# Designing a minibinder against an autophagy-related protein

This site on a eukaryotic autophagy-related protein mixes greasy side chains with charged ones, spread across strands, helices and loops. A binder has to cover the nonpolar surface without stranding polar groups that would otherwise bond to water.

Target sequence: MAKSSFKMEHTLERRQAEASHIREKYPDRIPVIVERAEKSGVPEIDKKKYLVPADLTVGQFVYVVRKRIKLGPEKAIFIFVKNILPPTASMMSVIYEEYKDEDGFLYMTYSGENTFGF

Starting binder: QEEEEEEKERLRAIIERTIQRLAKIDPEEAEILMRALRRYFGRNIIVLRNFLIAVEQALAAPKKPVEAYD

In silico complex, binder last:
Amino acid sequence: MAKSSFKMEHTLERRQAEASHIREKYPDRIPVIVERAEKSGVPEIDKKKYLVPADLTVGQFVYVVRKRIKLGPEKAIFIFVKNILPPTASMMSVIYEEYKDEDGFLYMTYSGENTFGF
Amino acid sequence: QEEEEEEKERLRAIIERTIQRLAKIDPEEAEILMRALRRYFGRNIIVLRNFLIAVEQALAAPKKPVEAYD
């Protein structure tokens, strides 16, 4: 079971306060934490915190992550929420309401393998 | 083996057509992807499938900024 480094480095109280502030200040944005899966074979991302438009699709967000890690088009990337591979056509707002953490962030993990969590 | 080569040619054609569509809205990205396709010409079918996914993702690229922060 992979642990989020963001959760390990910050108390629940601080995480809740940050997410609450973002949602109040930017109600049309989703606060997302993006982290690399262990043994993923893809580059580390340079920033883990994202403010994502509510009407962005999962597929569009995957493109954003691909560009930030500078992954070549010949390589696969998969982005998971709670070990589930969400449909690429899903809106991020729908994913947020279903899978948001108790702290108010949506946690997503990316990997070069489609076997995350097994 | 001959069936796999036929599928590769089919995939290359689809990838090229998809890059041509991208060129109408993001010509710089289309040029980058076309150069990459030529670099990986003749590669195995898995590489070509990944390539198609990447090109289709580029077509879907967001119009609104996605802000990475602290």

All structures and changes in binding described here are computed, and none is measured. The 70-residue binder presents two helices and an extended tail. Changes are always to the binder, and each round is compared with the reference, the best design so far.

## Round 1: E29W, V66Q, Y69D, D70E

E29 forms a salt bridge with target K67, V66 sits among target Y50, L56, F61 and V64, and D70 grazes target K49. Y69 lies against target I22 and K49 to L51, hydrogen bonding to E18.

The variant is predicted to bind worse and cannot be placed reliably. Polar replacements for V66 and Y69 plausibly give up nonpolar burial.

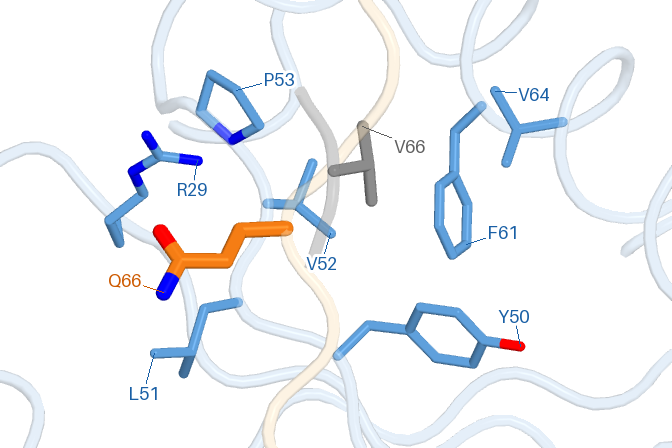
V66Q near target Y50, F61 and V64, with the old side chain gray, the new one orange and target residues blue. Dashes in these pictures mark polar contacts in a single prediction; the discussion ignores those that don't recur across predictions.

## Round 2: E29M, Q57L, A68E, D70T

E29 and D70 change again, along with Q57, which hydrogen bonds to target R66, and A68, which touches target K47, Y50 and R68.

Predicted binding is reduced, and no dependable complex emerges. Methionine and leucine cannot keep the polar links to target K67 and R66, which may contribute.

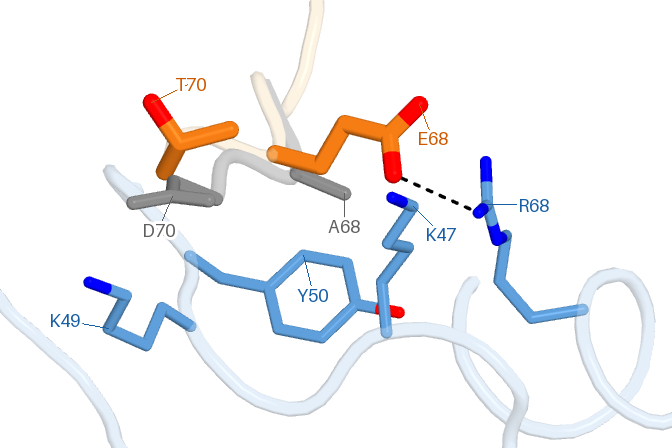
A68E and D70T beside target K47, K49, Y50 and R68.

## Round 3: Y40E, N50E, F51V, A61P

Y40 touches target E74, F51 covers target P73 and E74, N50 brushes target P73 and A76, and A61 meets target Y63.

The set is predicted to be harmful, with the binder's position uncertain. Trading aromatic cover for negative charge near target E74 is one possible cause.

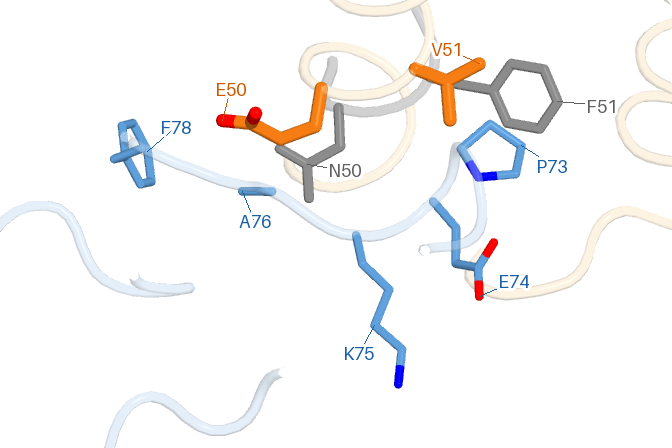
N50E and F51V laid onto the earlier design's pose, near target P73, E74 and A76.

## Round 4: Y69W

Y69 rests against target I22, K49, Y50 and L51, with a hydrogen bond to E18 and backbone pairing with K49.

The change is predicted to be tolerated, without displacing the reference. Tryptophan keeps all these contacts, probably because it too combines an aromatic face with a hydrogen bond donor.

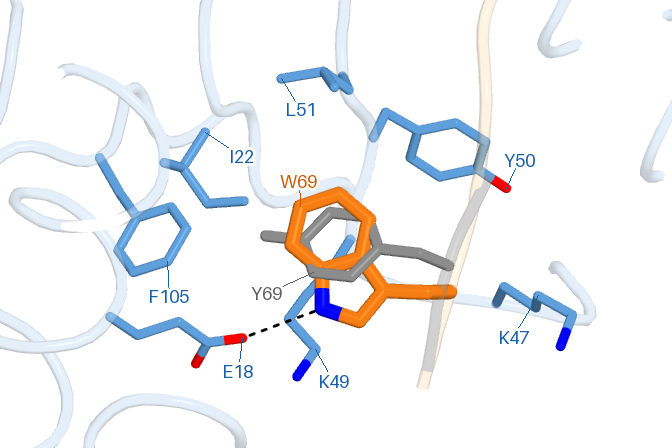
Y69W among target E18, I22, K49 and L51.

## Round 5: A58N

A58, in the third helix, touches target Y63.

This variant is predicted to bind far better and becomes the reference. N58 lies against target P73 and hydrogen bonds to its backbone, so the short amide probably anchors the helix to this loop. Elsewhere, binder R39 gains a salt bridge with target E74 as Y40 leaves it, binder E29 meets target P73, and binder V66 reaches target V52.

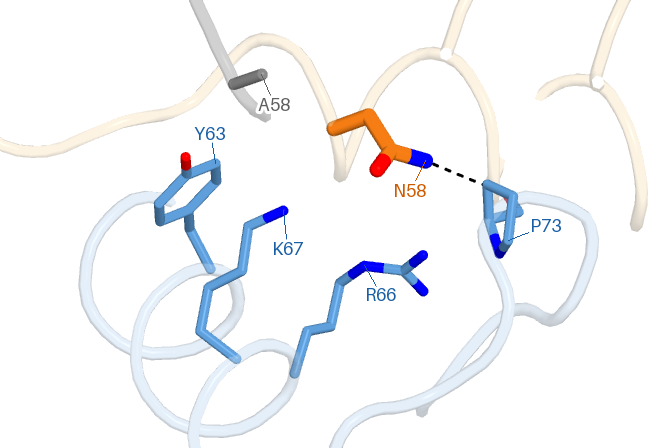
A58N near target Y63, R66, K67 and P73.

## Round 6: L33M, P62F

L33 contacts target P73 and E74, while P62 sits against target Q60, Y63 and V64.

Predicted binding is sharply reduced, with no trustworthy placement. Losing proline may loosen the start of the tail, though methionine could share the blame.

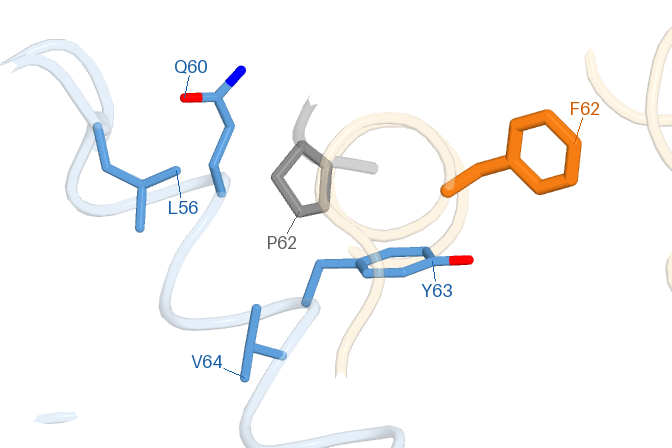
P62F laid onto the earlier design's pose, near target Q60, Y63 and V64.

## Round 7: N58V, A61L, P62L, D70Q

N58 bonds to the backbone of target P73, A61 and P62 flank target Y63, and D70 forms a salt bridge with target K47.

The combination is predicted to be very damaging, and the binding mode is unresolved. Valine cannot supply the amide's hydrogen bond and the proline is again missing, so either loss could matter.

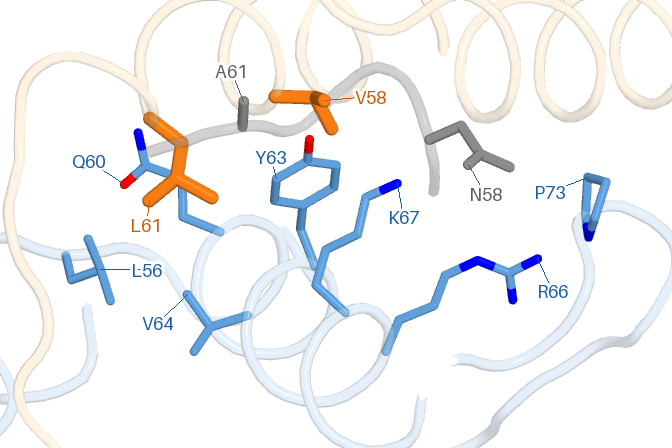
A61L and N58V near target Y63, R66 and P73.

## Round 8: E29A, N50I

E29 now rests on target P73, and N50 skims target A76 and F78.

The pair is predicted to be advantageous and is carried forward. A29 keeps the P73 contact, I50 only brushes A76, and binder P65 loses its backbone bond to target R29. The contacts do not explain the gain, although shedding polar groups beside nonpolar surface may help.

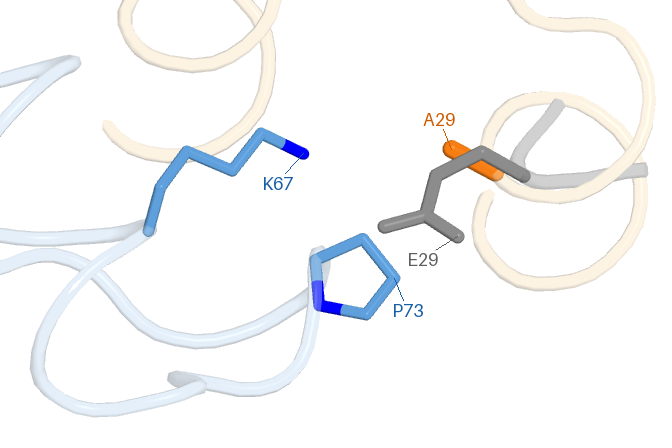
E29A beside target K67 and P73.

## Round 9: I53L, A61R

I53 touches target A76, and A61 touches target Y63.

Predicted binding is essentially unchanged, so the reference stays. L53 also reaches target F78, and R61 hydrogen bonds to target Y63 and, through the backbone, Q60. Such bonds may do little more than replace those made with water.

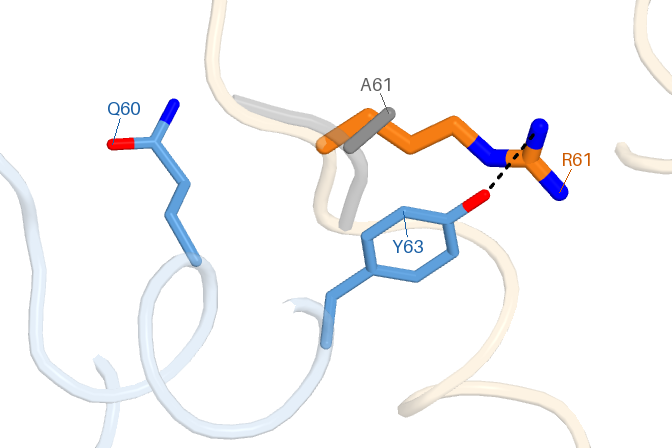
A61R beside target Q60 and Y63.

## Round 10: L33I, I46N, A54L, D70P

L33 meets target P73 and E74, A54 nestles against target E74 to A76, and D70 pairs with target K47. I46 has no stable partner on the target.

The variant is predicted to bind much worse. L54 adds target P73, but I33 and binder F51 lose E74, and P70 swaps the salt bridge for a backbone bond to target K49. Leucine at 54 may crowd the loop, though its effect is not isolated.

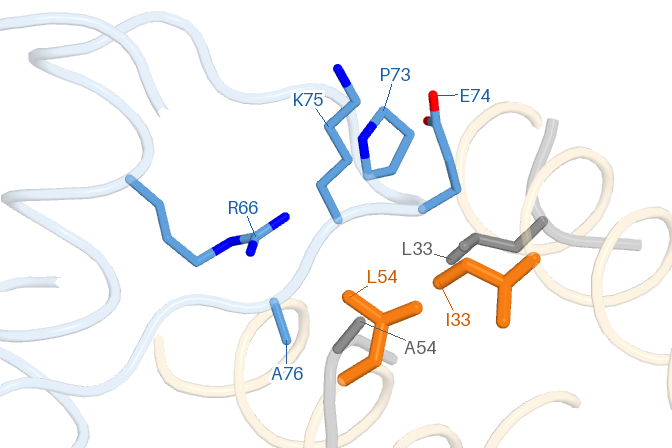
A54L and L33I against target P73 to A76.

## Round 11: Q57W

Q57 lies against target V62 and R66, hydrogen bonding to R66 and the backbone of I77.

This single change is predicted to be highly damaging, leaving no credible complex. The rigid indole probably neither fits the space nor reproduces the amide's bonding.

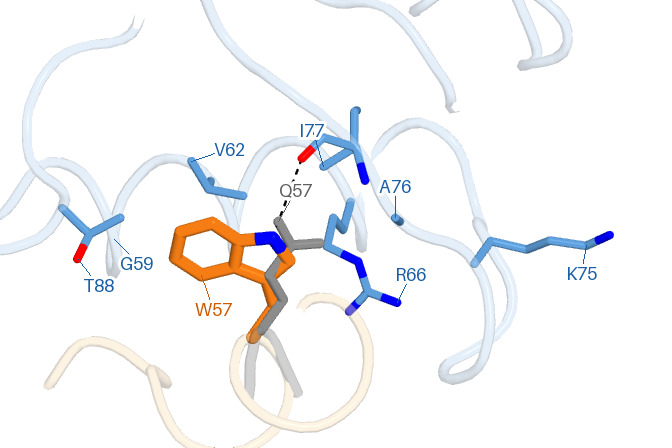
Q57W near target V62, R66 and I77.

## Round 12: I53Y, Q57M

I53 contacts target A76, and Q57 links target R66 and I77.

Here predicted binding is reduced. Y53 reaches target F78 and T88, while M57 touches target G59, V62 and T88 without glutamine's hydrogen bonds. Together with the leucine and tryptophan variants, this suggests that nonpolar contact at 57 cannot replace the amide.

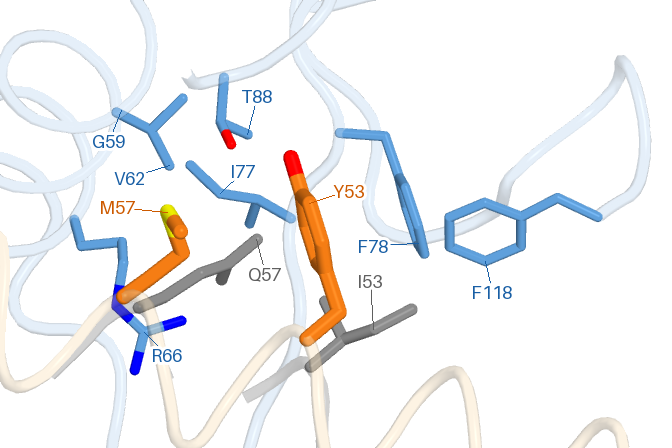
Q57M and I53Y near target V62, R66, F78 and T88.

## Round 13: A54Q, E67M

A54 fits against target E74 to A76, and E67 pairs its backbone with target L51.

The changes are predicted to be severely harmful. M67 keeps that pairing and adds side-chain contact with target Y26 and L51, but Q54 retains only A76, and binder F51 loses target E74. Excess bulk at 54 is again the likelier cause.

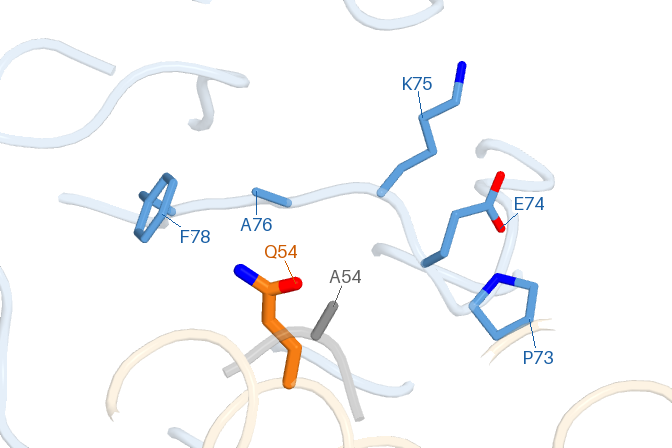
A54Q beside target E74, K75 and A76.

## Round 14: E2P, L33I, A61R, Y69W

E2 makes no lasting target contact, L33 touches target P73 and E74, A61 meets target Y63, and Y69 sits between target I22 and L51.

Predicted binding is improved, making this the reference. I33 and R61 keep their predecessors' partners, W69 adds target F105, and binder D26 forms a salt bridge with target K67. No single change earns the credit, since Y69W alone was neutral earlier and L33I and A61R appeared in sets that brought no gain.

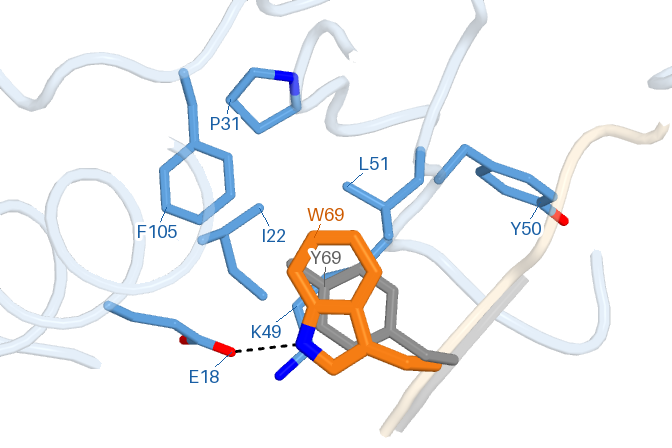
Y69W among target E18, I22, L51 and F105.

## Round 15: A29W, I32F

A29 and I32 both rest on target P73.

The variant is predicted to bind far worse. Both new rings still touch P73, but binder D26 loses its salt bridge to target K67. Their bulk may prevent the second helix from seating properly.

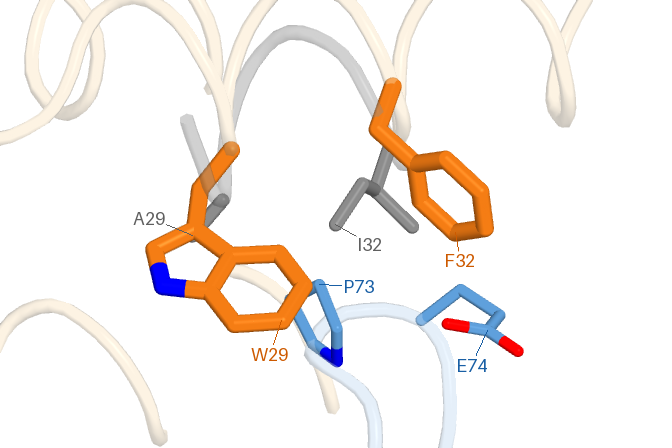
I32F and A29W near target P73 and E74.

## Round 16: M34Q, A36K, R61I, W69Y

M34 has no persistent target contact, A36 touches target E74, R61 meets target Y63, and W69 reaches target F105.

The set is predicted to be harmless, and the reference stands. K36 and I61 keep the same partners, while Y69 loses F105 and binder D26 loses target K67. Those lost contacts seem dispensable, unless other shifts compensate.

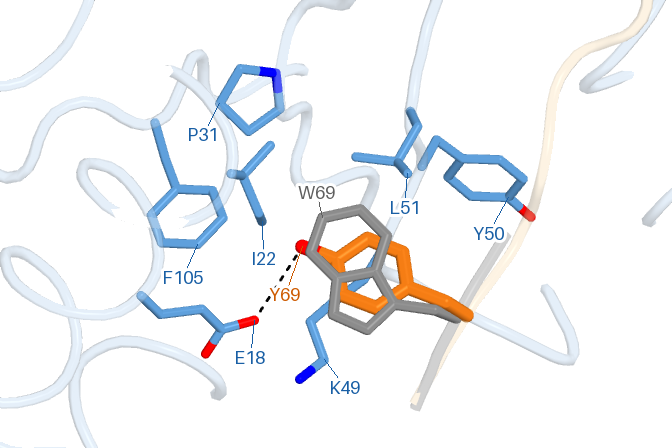
W69Y among target E18, I22, L51 and F105.

## Round 17: A68Y

A68 lies against target K47 and Y50.

Predicted binding is about the same, and the change is not kept. Y68 also reaches target R68, so there appears to be room for a ring but little reward.

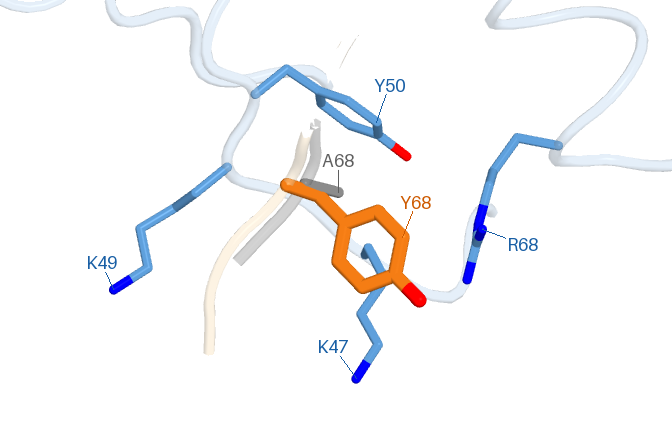
A68Y beside target K47, Y50 and R68.

## Round 18: A54R, N58F

A54 sits against target E74 to A76, and N58 bonds to the backbone of target P73.

The variant is predicted to bind much worse and has no reliable placement. It adds bulk at 54 and removes the amide at 58, either of which could unseat the helix.

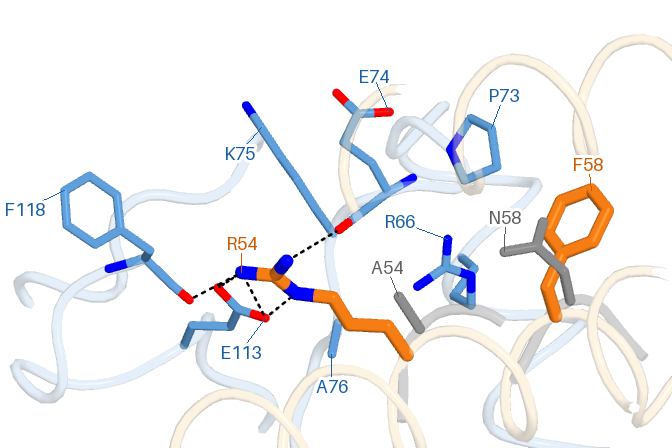
A54R and N58F near target R66 and P73 to A76.

## What this target wants

The best design comes from round 14 and carries E2P, E29A, L33I, N50I, A58N, A61R and Y69W. It is predicted to bind far better than the start, with a confidently modelled interface.

Final binder: QPEEEEEKERLRAIIERTIQRLAKIDPEAAEIIMRALRRYFGRNIIVLRIFLIAVEQNLARPKKPVEAWD

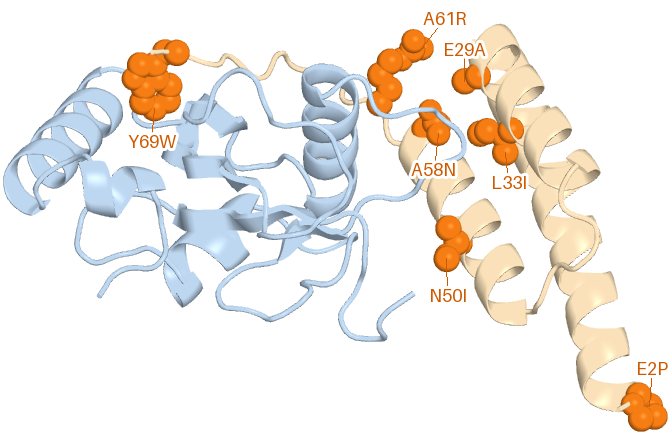
The final complex, with the target pale blue, the binder pale orange and side chains that differ from the start as orange spheres.

The predictions favor amides at binder positions 57 and 58, with glutamine bonding to target R66 and the I77 backbone, and asparagine to the P73 backbone. Single changes support both. Around the target's P73 to A76 loop, they favor alanine at binder 29 and 54 and aliphatic side chains at 32 and 33, although that evidence comes from combined changes.

In the binder's tail, they favor keeping P62, a nonpolar residue at 66 against target Y50 and V64, and backbone pairing with target K49 and L51. Position 69 suits tyrosine or tryptophan, lying against target I22 while bonding to E18. Positions 61 and 68 are more permissive.

The predictions argue against bulk at binder 29, 32 and 54, purely nonpolar side chains at 57 and 58, and polar replacements at 66 and 69 made together. Added contacts alone do not assure better predicted binding.